# Fitting a helical minibinder to an ISAs1 family transposase

A tryptophan stands between a glutamate-bearing loop and a stretch of hydrophobic helices at this site on an ISAs1 family transposase from Enterobacterales. The target sequence may represent just one domain of the protein.

Target: MELKKLMEHISIIPDYRQAWKVEHKLSDILLLTICAVISGAESWEDIEDFGETHLDFLKQYGDFENGIPVPDTIARVVSCISPAQFHECFINW

Starting 72-residue minibinder: NIREEKIEEGKRAARFALKESGNKEIAARLMGAVERLEKRSPKLTDKEFFQFHHVIMFAIYFVMKAEISEQQ

The predicted pose of the binder on its target:
């Protein structure tokens, strides 16, 4: 499955943060996180390292012109997604 | 033990993805991620463990639904 189609599906998950306050969209953080875990990341720091190493690849599918979010941002954002929000995204797919 | 329940939940999900996914390599990598989390569990706080388990479950779910390409 193409990552472009993945991005389309995860983009429906509502971002609870105010847009003007964030450097990275929820969908971009999820893209980074999913790809990194598949590659063997074991920590939020590993996810950041994966993003820095594969930045050019990630830019093909998401907006990473501001670089890679710091580990605390990744952890906070992913941890705030409820299973109900994720399920709603899946149904609308 | 709640951590053991979460680990078994992850293993069941990864095994299901391995059976149903068109990309067996990615599903196998996600099983590996659960196993590594299980091994690291004694060294992690509750916050660290449950947050990363959450990430792994998201990845498994998306693999079953979206069939993510193998890593660069």
């Amino acid at each position: 499955m193409e990552l472009k189609k993945l991005m389309e599906h995860i983009s429906i998950i509502p971002d609870y943060r105010q847009a003007w306050k964030v450097e990275h969209k929820l969908s971009d953080i999820l893209l980074l996180t999913i790809c990194a875990v598949i590659s063997g990341a074991e920590s939020w720091e590993d996810i950041e390292d994966f993003g820095e190493t594969h930045l050019d690849f990630l830019k093909q599918y998401g907006d990473f012109e501001n670089g890679i979010p710091v580990p605390d941002t990744i952890a906070r954002v992913v941890s705030c997604i409820s299973p109900a929000q994720f399920h709603e995204c899946f149904i609308n797919w | 033990n709640i951590r053991e329940e979460k680990i078994e939940e992850g293993k069941r999900a990864a095994r299901f993805a391995l059976k149903e996914s068109g990309n067996k390599e990615i599903a196998a990598r996600l099983m590996g991620a659960v196993e590594r989390l299980e091994k690291r569990s004694p060294k992690l706080t509750d916050k660290e463990f449950f947050q990363f388990h959450h990430v792994i479950m998201f990845a498994i779910y998306f693999v079953m639904k979206a069939e993510i390409s193998e890593q660069q």

All structures and rankings here came from predictions of the interface, with no affinity ever measured. Each variant was built on and compared with the reference, meaning the best design up to that point, and every swap was in the binder.

## Helix 3 and the target's glutamate loop

The first variant was p.Phe52Met, in binder helix 3, where the phenylalanine lay against target Ala41, Glu42, Ser43, Trp44 and Ile47. It ranked about the same as the start and was set aside. Methionine kept only Ser43 and Trp44, suggesting that the ring's wider coverage added little.

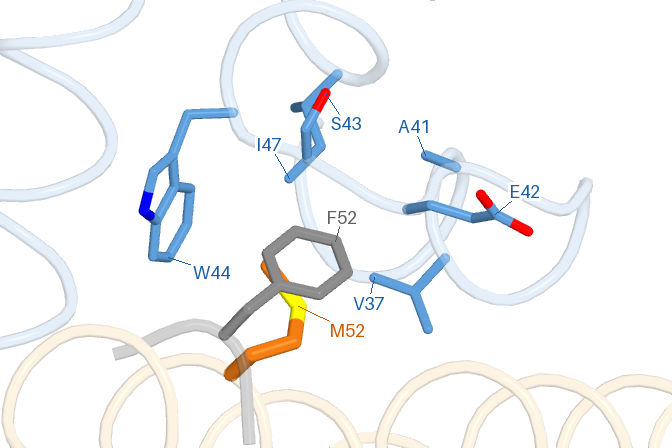
The p.Phe52Met swap, with the old side chain gray, the new one orange, and target residues including Glu42, Ser43 and Trp44 blue. These views use one predicted model apiece and draw its polar contacts as dashes; a bond that most other predictions lack is treated as absent in the text.

Further along helix 3, p.Phe58Ile replaced a ring that touched target Ile81 and Phe86. This ranked better and became the reference. Isoleucine retained Ile81, while binder Arg40 gained a salt bridge to target Glu42 and binder Ser69 a hydrogen bond to target His9. Some packing elsewhere was lost, but the smaller hydrophobic side chain may have let the whole helix settle more favorably.

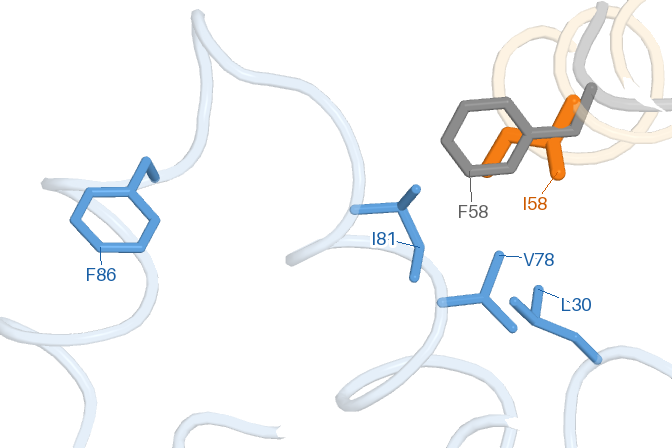
The p.Phe58Ile swap among target Leu30, Val78, Ile81 and Phe86.

In helix 2, p.Arg40Glu reversed the charge of the arginine paired with target Glu42. It was predicted to weaken binding greatly and was dropped. The binder could no longer be placed with confidence, so there were no new contacts to interpret. Trading attraction for repulsion between carboxylates was the likely cause.

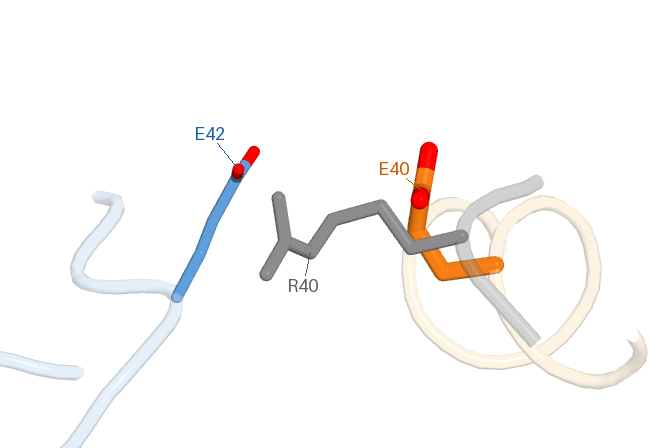
The p.Arg40Glu swap beside target Glu42.

The variant p.Phe52Trp + p.His54Asn changed the ring resting on target Val37, Ala41 through Trp44, and Ile47, along with a histidine hydrogen-bonded to the backbone of target Val78. The ranking hardly moved, and the reference stayed. Tryptophan covered much of the same patch, and asparagine bonded to the backbone of target Ile81. Each plausibly did its predecessor's job, though neither was tested alone.

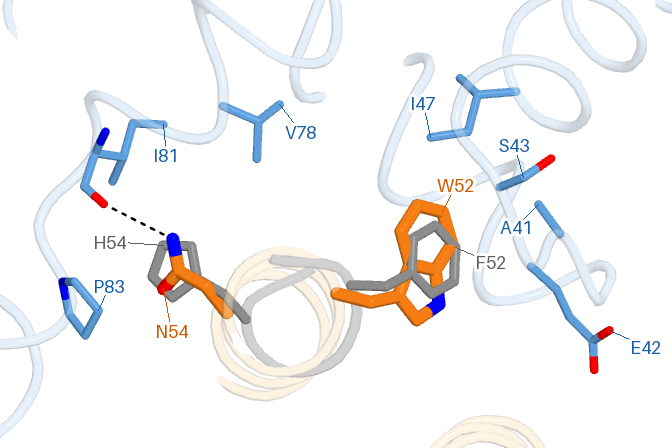
The p.Phe52Trp + p.His54Asn swaps with target Glu42, Ser43, Ile47, Val78 and Ile81.

## The flanks and the central helix

In helix 1, p.Glu9Leu replaced a glutamate that had no consistent target partner. The swap was predicted to be helpful and was carried forward. Leucine found no steady partner either, but binder Phe16 and Met64 now met target Trp93, and binder Met57 met target Phe90. Direct contacts did not explain the gain; removing the charge may have helped this flank approach the target's aromatic residues.

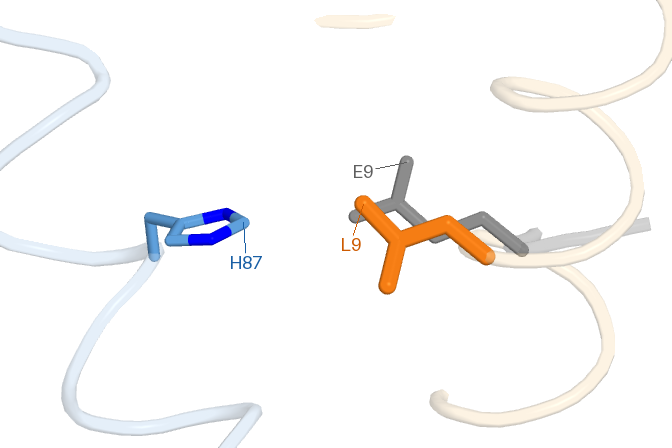
The p.Glu9Leu swap near target His87.

Next came p.Asn23Ser, at a binder loop residue that only grazed target Met1. It was predicted to be harmless but offered no advantage, so it was not kept. Serine made no lasting contact, consistent with a position contributing little to the interface.

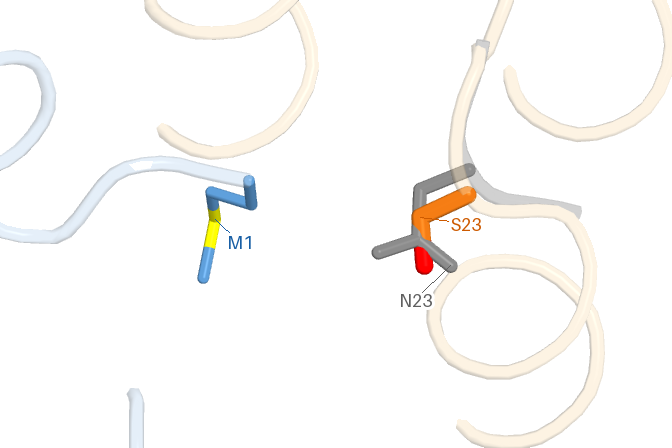
The p.Asn23Ser swap near target Met1.

With p.Phe52Met + p.Val63Ser, the earlier methionine swap returned alongside another in helix 3. Binder Phe52 had been touching target Val37, Ala41, Glu42, Ser43 and Ile47, and binder Val63 touched target Met1. The pair ranked better and became the reference.

Methionine lay against target Glu42, Ser43 and Trp44, while serine brushed target Met1, Leu6, Ile34 and Ile38. Binder Leu30 also reached target Ile38, and new hydrogen bonds joined binder Gln51 to target Trp44 and binder Arg12 to the backbone of target Ile91. Methionine's earlier neutrality made serine a tempting explanation, but that test used a different background, so the credit stayed with the pair.

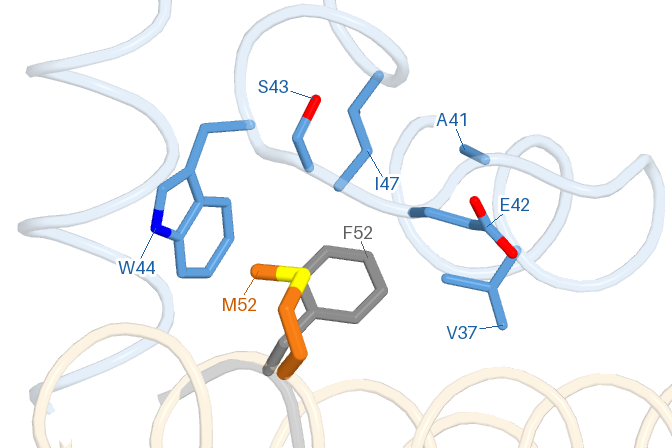
The p.Phe52Met swap of this pair, with target Val37, Glu42, Ser43, Trp44 and Ile47.

## The C-terminal half of helix 3

The variant p.Ile58Ser + p.Glu70Tyr altered both the middle and the end of the helix. The isoleucine had nestled against target Ile34, Ile81 and Phe86. The glutamate had touched target Met1 and Glu2, bonding to the latter's backbone while lying near its negative charge. This combination ranked far worse and was discarded.

Serine held on to Phe86 alone. Tyrosine occupied a different patch, against target Cys35, Ile38, Phe50 and Phe57, with a hydrogen bond to Ser39. Lost hydrophobic packing in the middle or a bulky ring shifting the helix end could have been responsible, and this variant could not separate them.

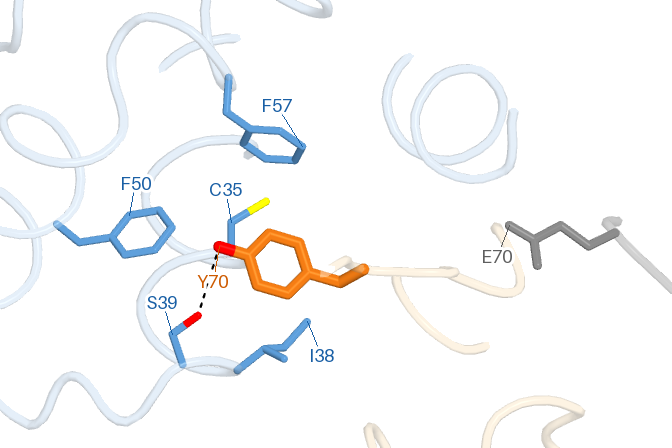
The p.Glu70Tyr swap, with the old binder overlaid on the new pose, near target Cys35, Ile38, Ser39, Phe50 and Phe57.

The single swap p.Glu70Ala shortened that same glutamate beside target Met1 and Glu2. Binding was predicted to strengthen, and alanine joined the reference. It still touched Glu2, without the backbone hydrogen bond, and binder Arg29 gained a hydrogen bond to the backbone of target Ile38. Relief of charge repulsion probably outweighed the lost contacts.

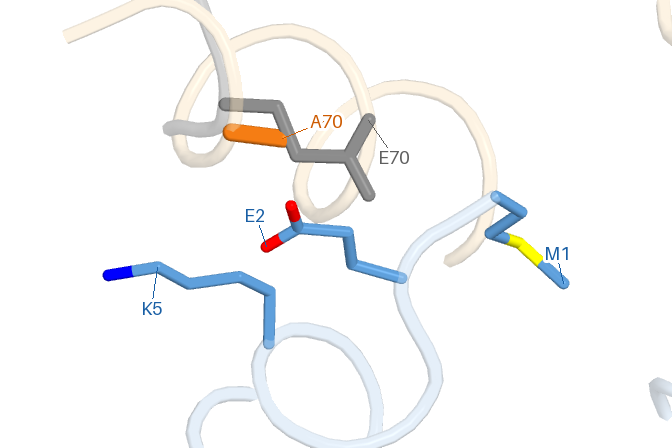
The p.Glu70Ala swap beside target Met1, Glu2 and Lys5.

In p.Lys65Leu, the outgoing lysine leaned on target His9 and hydrogen-bonded to it through the binder's backbone. The variant ranked level with the reference and was not adopted. Leucine preserved both interactions, suggesting that neither needed the positive charge.

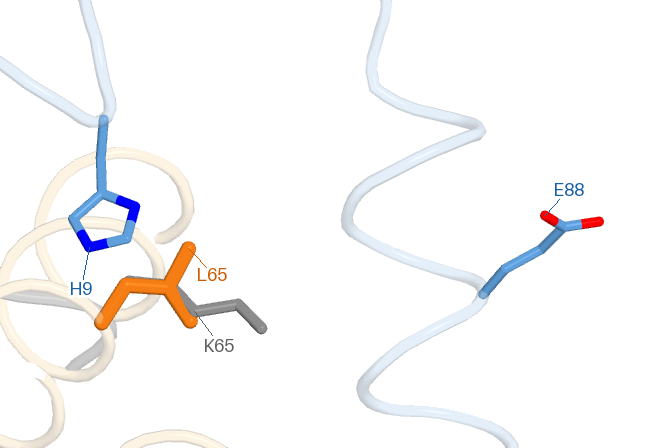
The p.Lys65Leu swap with target His9 and Glu88.

One helical turn back, p.Tyr61Leu replaced a ring lying against target Phe86 and Cys89. It was predicted to be very harmful, so tyrosine stayed. Leucine touched target Phe86 and Phe90, but the hydrogen bonds from binder Arg29 to target Ile38 and from binder Lys65 to target His9 disappeared. The flat ring may have supported a helix placement that a branched side chain could not.

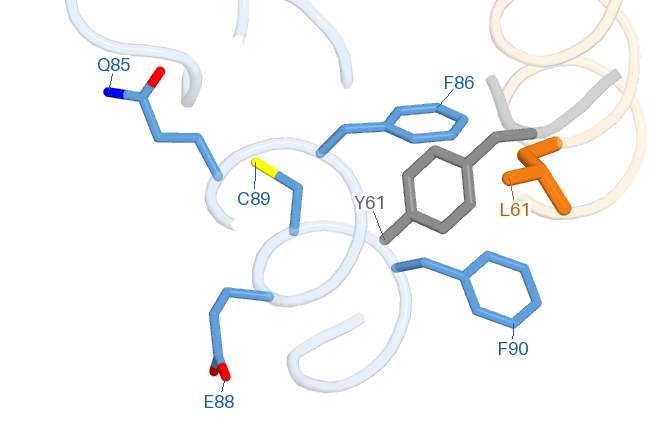
The p.Tyr61Leu swap near target Phe86, Cys89 and Phe90.

## Helix 1 and the target's aromatic end

The swap p.Leu9Val trimmed a leucine that by now touched target Phe90. No real change in rank followed, and leucine was retained. Valine only skimmed target His87, Phe90 and Ile91, so close packing here appeared dispensable.

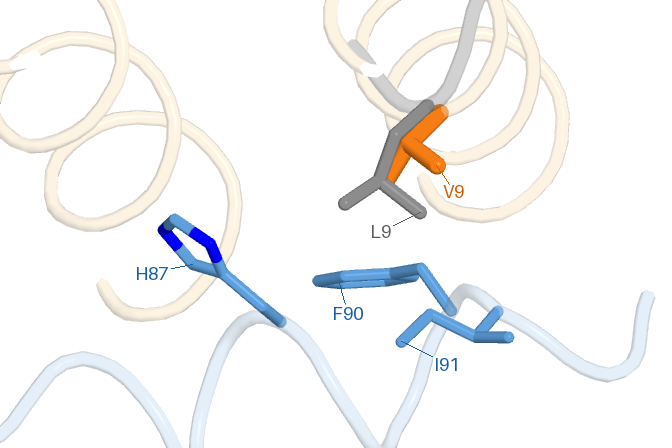
The p.Leu9Val swap with target His87, Phe90 and Ile91.

On the same helix, p.Phe16His exchanged the ring facing target Trp93. This was predicted to be harmless, without displacing the reference. Histidine maintained the contact, presumably because a more polar ring could also lie against tryptophan. Binder Arg40 lost its hydrogen bond to the backbone of target Glu42 at no evident cost.

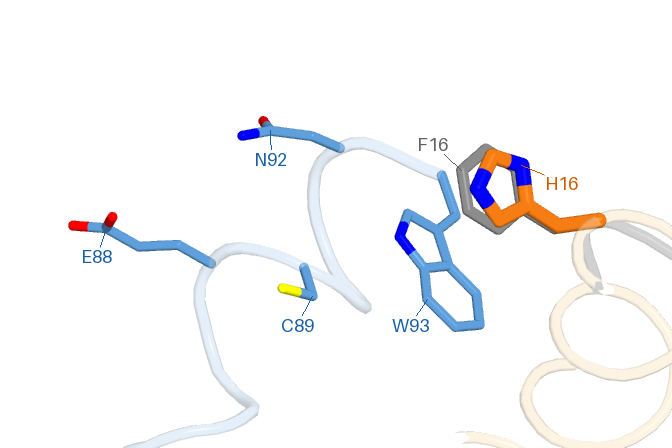
The p.Phe16His swap near target Cys89, Asn92 and Trp93.

## The hydrophobic center and its rim

Back in helix 3, p.Ile58Lys replaced the isoleucine contacting target Ile34, Ile81 and Phe86. The variant ranked far worse and was rejected. No reliable arrangement of the complex emerged. Burying a charge among hydrophobic side chains was probably too costly, a reading consistent with the earlier serine-containing variant and with isoleucine being a good nonpolar fit.

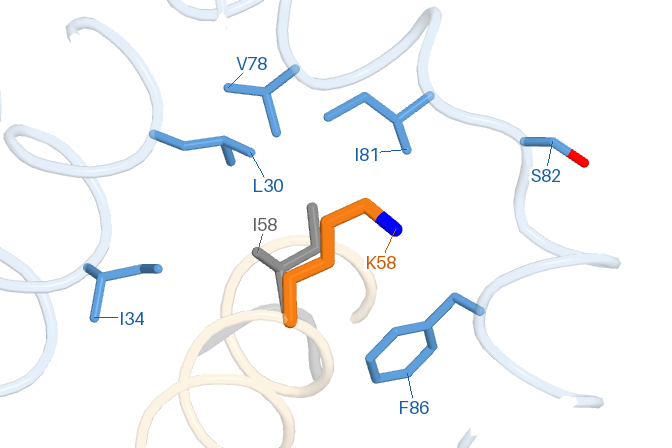
The p.Ile58Lys swap among target Leu30, Ile34, Val78, Ile81 and Phe86.

The variant p.Arg12Met + p.Phe62Ile changed a helix 1 arginine resting on target Trp93 and a helix 3 ring surrounded by target His9, Ile10, Ile13, Ile34 and Phe86. Together they were predicted to weaken binding sharply, and neither was kept. Methionine had no stable partner, and isoleucine reached only Ile10 and Ile34. Hydrogen bonds to target Trp44 and His9 were lost elsewhere. An underfilled pocket was a plausible cause, although the arginine's removal could also have contributed.

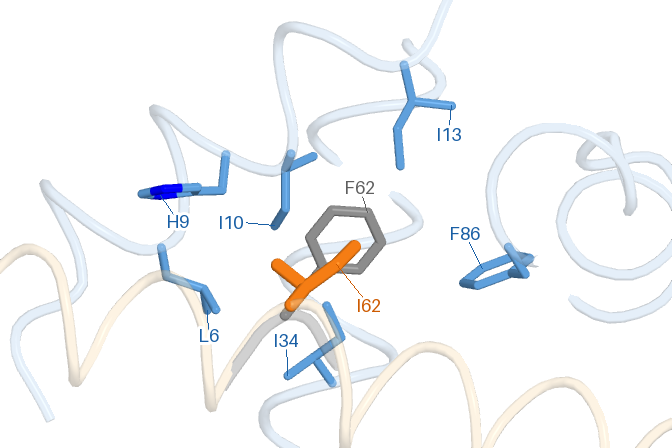
The p.Phe62Ile swap among target Leu6, His9, Ile10, Ile13, Ile34 and Phe86.

In helix 1, p.Leu9Gln put a neutral polar side chain in place of the leucine touching target Phe90. It ranked about the same, leaving the reference unchanged. Glutamine made only glancing contact with target Trp93. Since leucine, valine and glutamine fared alike, the earlier gain here likely came more from losing glutamate than from adding hydrophobic surface.

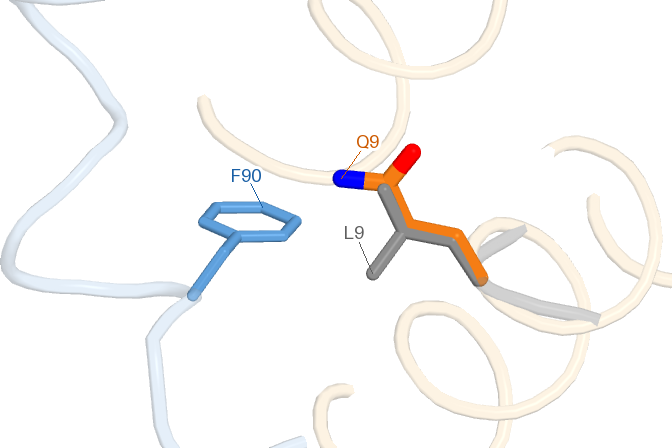
The p.Leu9Gln swap beside target Phe90.

## The whole interface

The best design overall was p.Glu9Leu + p.Phe52Met + p.Phe58Ile + p.Val63Ser + p.Glu70Ala. It ranked far better than the start, with a confidently predicted interface.

Its sequence: NIREEKIELGKRAARFALKESGNKEIAARLMGAVERLEKRSPKLTDKEFFQMHHVIMIAIYFSMKAEISAQQ

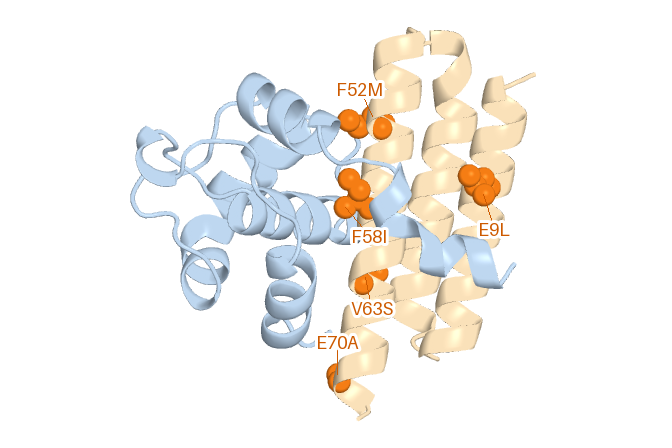
The final complex, with the target pale blue, the binder pale orange, and side chains differing from the start as orange spheres.

The predictions favored a binder whose helix 3 matched the target's hydrophobic surface in shape as well as chemistry. That meant a compact nonpolar isoleucine at binder position 58 and an aromatic tyrosine at 61, both against target Phe86. A phenylalanine at 62 probably mattered too, though it was changed only in a pair. Beside this center, they favored a positive side chain at binder position 40, facing target Glu42. Binder Gln51, His54 and Val55 supplied further hydrogen bonds and packing, but their individual importance was not isolated.

Binder positions 16, 23, 52 and 65 tolerated the alternatives tried, and serine at 63 was favored in combination with methionine at 52. Position 9 did best uncharged, and position 70 small and neutral. The choices to avoid, as modelled, were glutamate at binder positions 9, 40 or 70, a charged or possibly any polar residue at 58, and loss of the ring at 61 or, less certainly, at 62.